A helical minibinder against a DUF4440 domain-containing protein

The binder covers a patch of strands and loops on a DUF4440 domain-containing protein from Gammaproteobacteria. This surface combines aliphatic and aromatic side chains with a few polar groups and a glycine-rich stretch where the backbone lies exposed. All structures and outcomes described here are computed predictions, and none is a laboratory measurement.

Target sequence: MSEILESEIREQEDNLRRAMLSSDIARLDQALAENLIFTNHLGQRVDKCMDLEAHKAGLLRLTSIELSGQRILVSGQNTAVVSVKADIEGTYSGHPAGGRFAFTRVWSKDSGQWQVIAAHSGIVA

Starting binder, with 66 residues in two helices: MSRRLRERFLRYLRAGNIQLRWIYIDLREEARRSGDPEGMELIDRFMERMEALFRELREEVRRASQ

Co-folded model of the target and the binder:
Amino acid sequence: MSEILESEIREQEDNLRRAMLSSDIARLDQALAENLIFTNHLGQRVDKCMDLEAHKAGLLRLTSIELSGQRILVSGQNTAVVSVKADIEGTYSGHPAGGRFAFTRVWSKDSGQWQVIAAHSGIVA
Amino acid sequence: MSRRLRERFLRYLRAGNIQLRWIYIDLREEARRSGDPEGMELIDRFMERMEALFRELREEVRRASQ
């Protein structure tokens, strides 16, 4: 049971990574919950609309996302917590905007599909 | 300076540089949205000075082990 759910979450995390790299708005829209609670690396609260708009407007352009140290904690049958590091390259409004980040994401399948309902990011030394 | 301390120091300098870069990017976007070209220019100058400073600090840490 847990191995199957972990495998699903690994697939969802990879789908999310690819969607961010290609700025695939439709896939990002499917992967993010409407009531997403995201606190970014500046401590700012970002909702789903703001996150999608950054990609849609072409402000955020990611050219590389390399994941490492992924850990998955499955809780029940419909919830999982992911902790992962990402080495990111890209630009924001034309400025270099890469770095090493740590993400904590909460995935929920309560809607009938896996969606991110909460996330937090921080810069890693 | 030990190799381990130097490596940690360089990692923290990199992290601080990245955090400040994101702060300036956020401010620059606000200036752009408000139509403030003088604000954008000031922010760009600060970004340039910040990048130069972090380059100097990284070089100094690298030399400190010599």
């Amino acid at each position: 049971m847990s191995e199957i759910l972990e495998s699903e979450i690994r697939e969802q995390e990879d789908n999310l990574r690819r969607a961010m790299l290609s700025s695939d708005i439709a896939r990002l829209d499917q992967a993010l919950a409407e009531n997403l609670i995201f606190t970014n690396h500046l401590g700012q609260r970002v909702d789903k609309c703001m996150d999608l708009e950054a990609h849609k407007a072409g402000l955020l352009r990611l050219t590389s996302i390399e994941l490492s140290g992924q850990r998955i904690l499955v809780s029940g049958q419909n919830t999982a917590v992911v902790s992962v590091k990402a080495d990111i390259e890209g630009t924001y409004s034309g400025h270099p905007a890469g770095g090493r980040f740590a993400f904590t994401r909460v995935w929920s399948k309560d809607s009938g599909q896996w969606q991110v309902i909460a996330a937090h990011s921080g810069i890693v030394a | 300076m030990s190799r381990r301390l130097r490596e940690r120091f360089l990692r923290y300098l990199r992290a601080g540089n990245i955090q400040l870069r994101w702060i300036y990017i956020d401010l620059r976007e606000e200036a752009r949205r408000s139509g403030d070209p003088e604000g954008m220019e000031l922010i760009d100058r600060f970004m340039e000075r910040m990048e130069a400073l972090f380059r100097e600090l990284r070089e100094e840490v690298r030399r400190a082990s010599q």

Helix 1 makes most of the initial contacts. Its Tyr12 and Ala15 rest on target Ala125, Ile18 and Gln19 meet target Ile123, and Trp22 lies against target His41, Tyr92, Ala97 and Phe101. Binder Ile25 touches target Tyr92, His95 and Ala97, while Asp26 and Glu29 hydrogen-bond to target Gln44 and Ser93, respectively. Each variant is built from and compared with the parent, the best design up to that point.

The complex formed by the variant bearing Arg21→Tyr and Asp26→Leu is likely looser than the parent's. Binder Arg21 originally grazes target Pro96, and Asp26 lies against target Leu42 while bonding to Gln44. Leucine cannot make that hydrogen bond, a plausible cost, but the variant's pose is too uncertain to assign new contacts or blame either mutation.

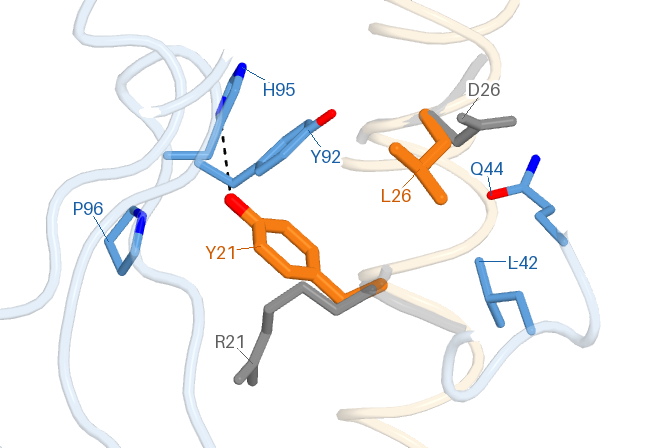
Arg21→Tyr and Asp26→Leu with target Leu42, Gln44, Tyr92, His95 and Pro96; old side chains are gray, new ones orange and target residues blue. The close-ups each come from a single predicted structure, whose polar contacts are dashed; a bond that most other predictions lack is treated as absent in the text.

Arg14→Ala leaves the modelled stability of the complex about unchanged. This helix 1 arginine only brushes target Gly99 and Arg100, and alanine makes no lasting contact, so little seems to be lost. The parent stays.

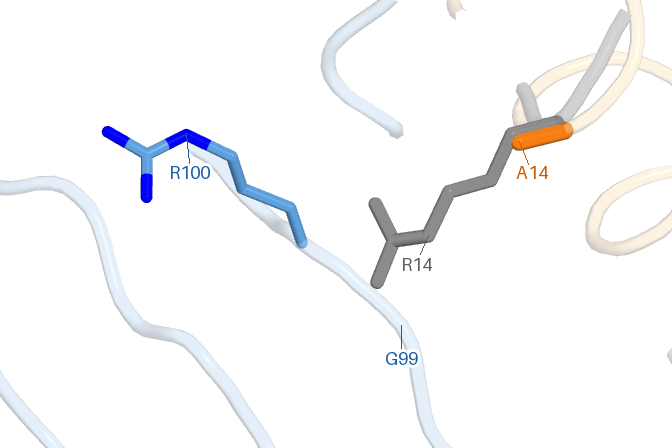
Arg14→Ala with target Gly99 and Arg100.

With Arg4→Glu, Ile18→Thr and Gln19→Asn in place, the binder roughly matches the parent in predicted affinity. Position 4 lies outside the interface. Thr18 retains target Gly99 and Ile123 and adds Phe101, while the shorter Asn19 keeps Ile123 but loses glutamine's hydrogen bond to the target's His41 backbone. Binder Arg14 gains a salt bridge to target Asp87, but contacts with target Ser93 and His95 fall away. Gains and losses may cancel, and the variant is set aside.

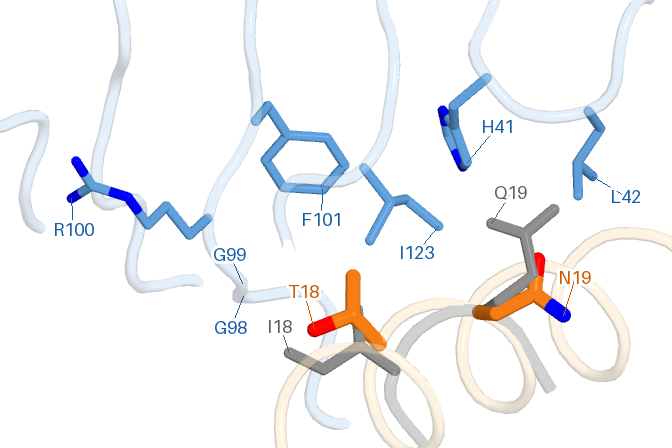
Ile18→Thr and Gln19→Asn with target His41, Leu42, Gly99, Phe101 and Ile123.

When Ile18→Thr is introduced alone, the predicted complex is tighter. Threonine touches the same target residues as isoleucine, Gly99 and Ile123, and binder Trp22 actually loses target Phe101. The contacts do not explain the gain, although a smaller, partly polar branched side chain may suit the exposed backbone at a glycine. This variant becomes the parent.

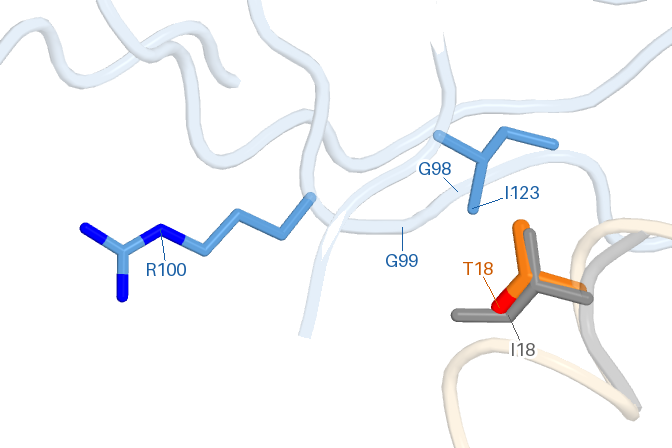
Ile18→Thr with target Gly98, Gly99, Arg100 and Ile123.

For binding to the target, Gln19→His, Leu20→Val and Arg28→Phe are together predicted to be beneficial. His19 stays against target Ile123, and position 20 has no steady contact before or after. Phe28 keeps the arginine's contact with target His95 and adds Ser93. Binder Thr18 also reaches target Phe101, Trp22 reaches target Leu42, and Arg21 bonds to the target's Gly98 backbone. Broader packing may account for the improvement, though no single mutation can be credited. All three are carried forward.

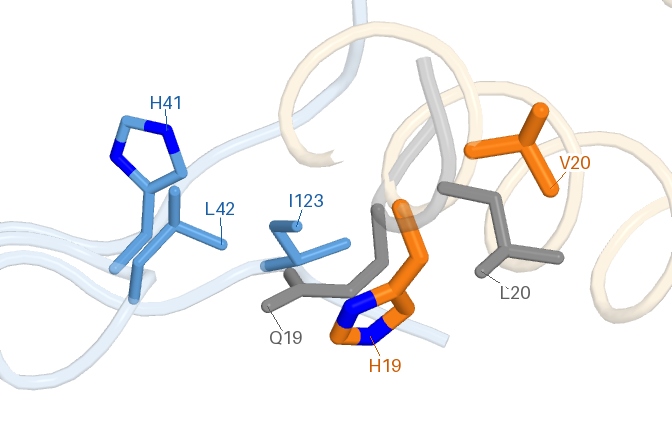
Gln19→His and Leu20→Val with target His41, Leu42 and Ile123.

For Met40→Val with Arg49→Lys, the predicted outcome is a gain of affinity. Neither helix 2 position touches the target steadily, before or after. Binder Tyr24 now settles against target His95, while binder Asp44 loses a hydrogen bond to that histidine, and the Arg21 bond to target Gly98 and the Phe28 contact with target Ser93 disappear. Any benefit is probably indirect, through how the helices sit together. Both mutations join the parent.

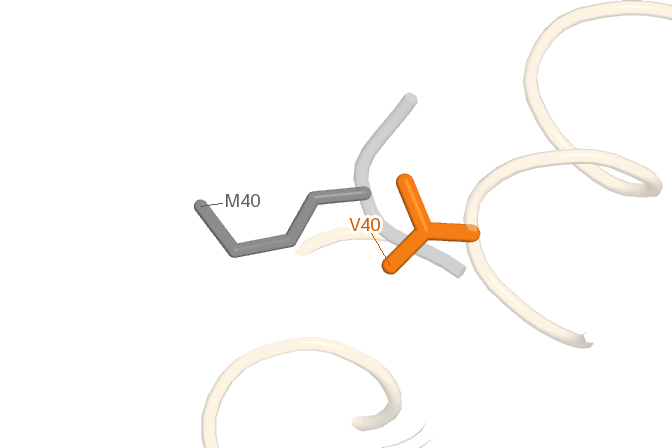
Met40→Val, with no target residue close enough to draw.

The complex formed with Arg3→Lys, Arg6→Ala and Met47→Ile is likely much looser than the parent's. None of these residues, old or new, holds a contact with the target. Binder Thr18 slips off target Gly99, but that hardly explains so large a decline. The parent is retained.

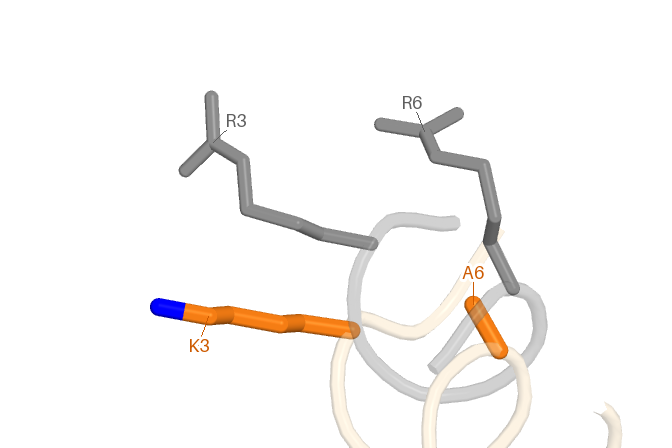
Arg3→Lys and Arg6→Ala, with no target residue in range.

Leu42→Met with Met50→Ala, both in binder helix 2, destabilizes the modelled complex. Neither position engages the target in either design. Binder Tyr24 leaves target His95 as Met47 moves onto it, and Arg21 regains its bond to target Gly98. The exchange suggests a less favorable seating of the binder, and the pair is dropped.

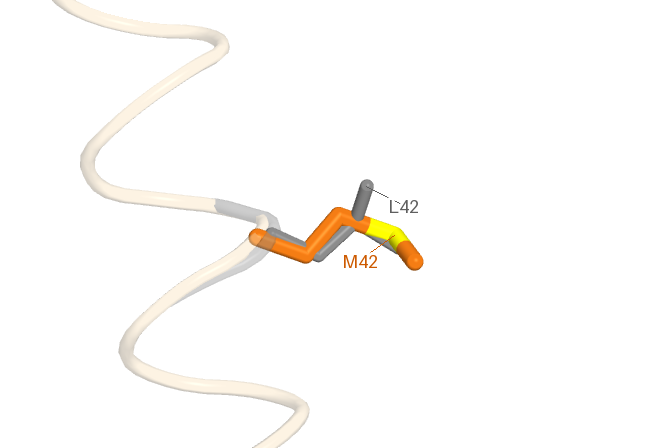
Leu42→Met with the old binder laid onto the new pose and no target residue in range.

With only Met50→Ala in place, the binder is expected to match the parent, which stays. Neither side chain makes a steady target contact. The preceding loss therefore seems to come from binder Leu42→Met, alone or in combination.

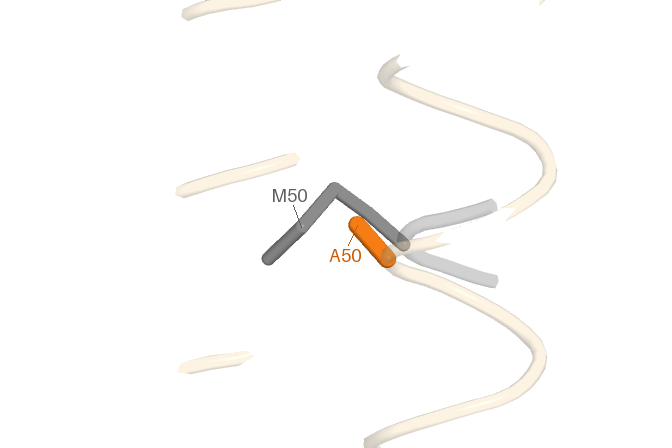
Met50→Ala, with no target residue close enough to draw.

When Ala15→Lys and Ile25→Arg are introduced, the predicted complex is far weaker. Lys15 extends from target Ala125 onto Ile123 and Val124, but Arg25 keeps only target Tyr92, giving up His95 and Ala97. Binder Trp22 trades target Tyr92 and Ala97 for Phe101, and Glu29 loses its bond to target Ser93. Both mutations put long, charged side chains on largely nonpolar surface, so either could be responsible. Neither is kept.

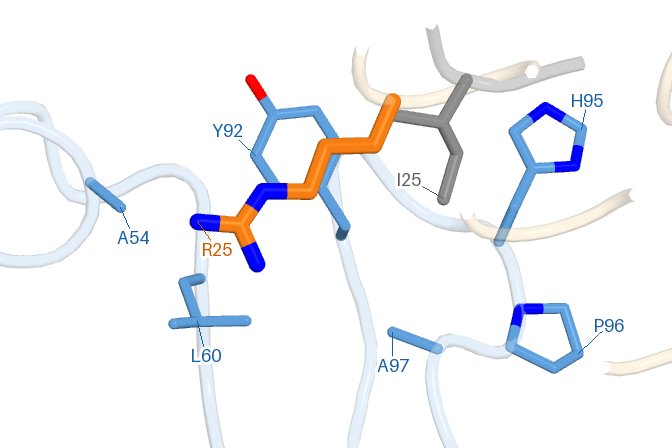
Ile25→Arg with target Leu60, Tyr92, His95, Pro96 and Ala97.

For binding, Asn17→Gln with Met47→Ile is computed to be beneficial. These positions, one in each helix, have no steady target contact before or after, and the interface offers no explanation. Glutamine generally favors a helix more than asparagine does, which may help. Ile47 is evidently tolerated here, despite its presence in an earlier, much poorer variant. The pair enters the parent.

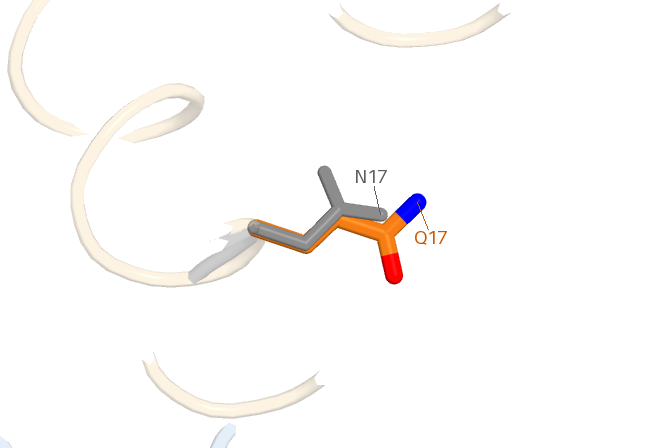
Asn17→Gln, with no target residue in range.

For Tyr12→Leu with Phe28→Ala, the predicted outcome is a large loss of affinity. Binder Tyr12 rests on target Ala125, which leucine scarcely reaches, and alanine forfeits Phe28's light touch on target His95. Binder Tyr24 also leaves His95, and Asp44 takes its place. Removing an aromatic ring from each end of the interface plausibly costs more than this rearrangement returns. The parent stands.

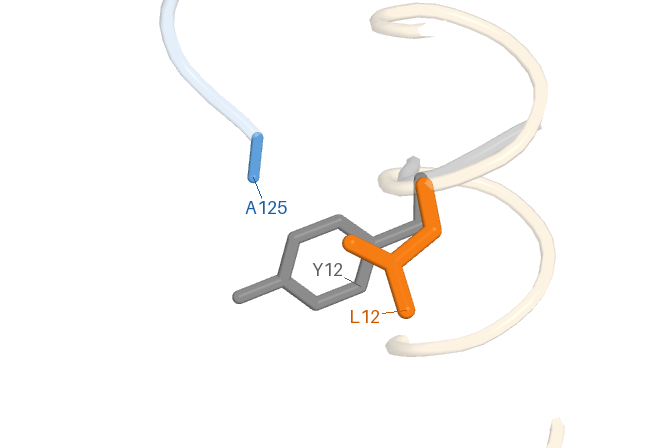
Tyr12→Leu with target Ala125.

The complex formed with Tyr24→Ile and Asp26→Glu is likely much looser than the parent's. Isoleucine does not reproduce the tyrosine's contact with target His95. Glu26 still touches target Leu42 and Gln44 but lacks aspartate's hydrogen bond, suggesting that the right charge is insufficient at the wrong length. Binder Thr18 also loses target Gly99. The two effects cannot be separated, and both mutations are discarded.

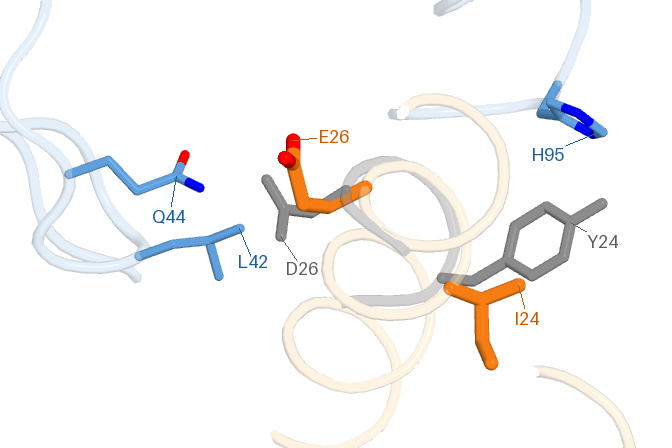
Tyr24→Ile and Asp26→Glu with target Leu42, Gln44 and His95.

Ser65→Ala destabilizes the predicted complex and is not adopted. The position lies in the binder's C-terminal tail, where neither residue holds on to the target, so the contacts leave this result unexplained.

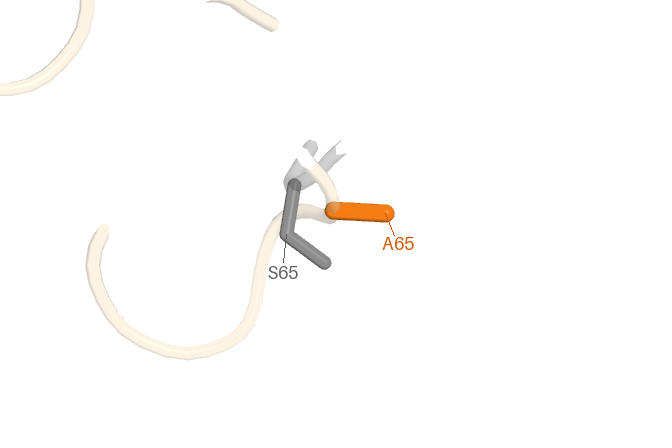
Ser65→Ala, with no target residue close enough to draw.

With Arg8→Lys, Leu42→Met and Ile43→Ala in place, the binder falls far below the parent in predicted affinity. None of these positions contacts the target steadily, yet binder Thr18 loses target Gly99 and Tyr24 loses target His95. Changing two neighboring hydrophobic residues in helix 2 may disturb the support for helix 1. The parent is unchanged.

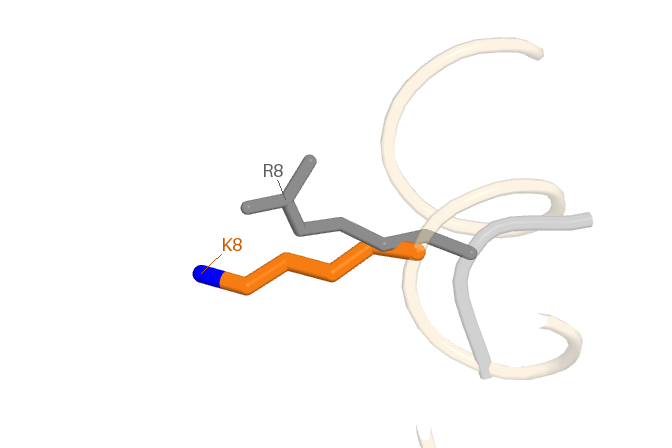
Arg8→Lys, with no target residue in range.

When Arg6→Ala and Glu7→Arg are introduced, the modelled complex is weaker. Both sit early in helix 1 and stay off the target. Binder Tyr24 again leaves target His95, and new contacts from Arg21, Phe28 and Ile47 apparently fail to compensate. Altered charge along the helix might contribute. The pair is dropped.

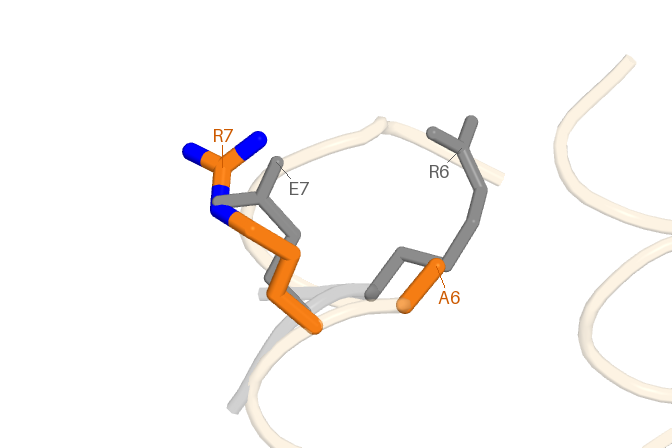
Arg6→Ala and Glu7→Arg, with no target residue close enough to draw.

For binding, Pro37→Arg, Glu38→Val and Ser65→Ala are together predicted to be inconsequential. The first two lie at the start of helix 2, and none of the three engages the target before or after. Ser65→Ala is unfavorable alone, so its cost may be offset here, but the contacts do not show how. The parent remains.

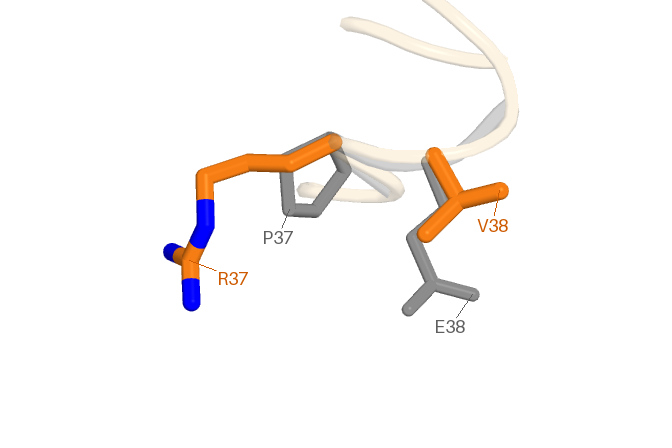
Pro37→Arg and Glu38→Val, with no target residue in range.

For Glu7→Arg, Phe9→Trp and Leu57→Met, the predicted outcome is a loss of affinity. All three stay clear of the target, though a bulkier ring at position 9 could alter packing within the binder. Binder Arg21 and Asp44 gain hydrogen bonds to target Gly98 and His95, but Tyr24 once more loses His95. These mutations are not kept.

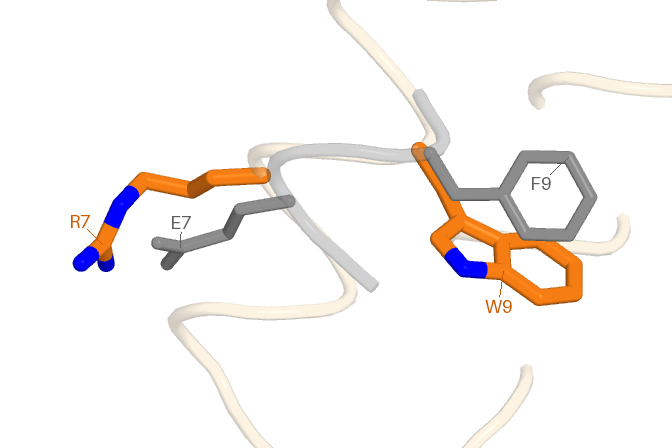
Glu7→Arg and Phe9→Trp, with no target residue close enough to draw.

The best design overall carries Asn17→Gln, Ile18→Thr, Gln19→His, Leu20→Val, Arg28→Phe, Met40→Val, Met47→Ile and Arg49→Lys. It is predicted to bind far better than the starting design, and its interface is modelled with confidence.

Final binder: MSRRLRERFLRYLRAGQTHVRWIYIDLFEEARRSGDPEGVELIDRFIEKMEALFRELREEVRRASQ

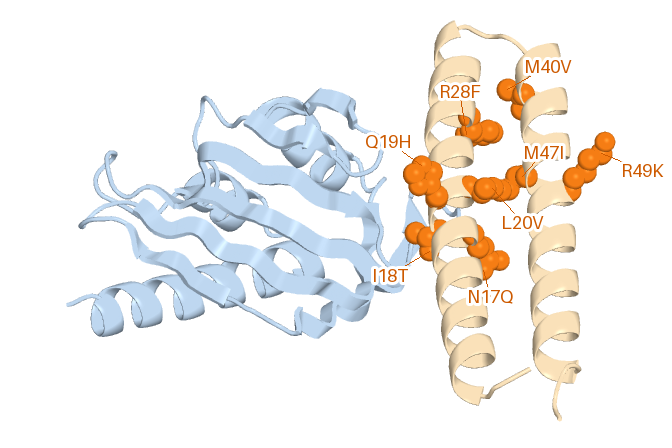
The whole final complex, with the target pale blue, the binder pale orange and side chains that differ from the start as orange spheres.

The predictions favor a binder that presents one closely fitted helix to this target. At one end, binder Arg11, Tyr12 and the small Ala15 cover target Ala125. Thr18, preferred to isoleucine, fits against target Gly99, Phe101 and Ile123, with His19 also on Ile123. In the center, the broad ring of Trp22 spans target His41, Leu42, Tyr92 and Ala97 and bonds to the Ala97 backbone. An aromatic Tyr24 and a branched, nonpolar Ile25 hold the target loop around His95, while the short Asp26 and longer Glu29 supply hydrogen bonds to target Gln44 and Ser93.

The predictions caution against long, charged residues at binder positions 15 and 25, against removing the rings at 12, 24 and 28, and against replacing Asp26, although these lessons all come from combined mutations. Extra contacts are no guarantee of improvement, and every variant that loses the contact between binder Tyr24 and target His95 is predicted to bind less well. Positions away from the interface also call for care, since both variants with methionine at binder position 42 fare worse.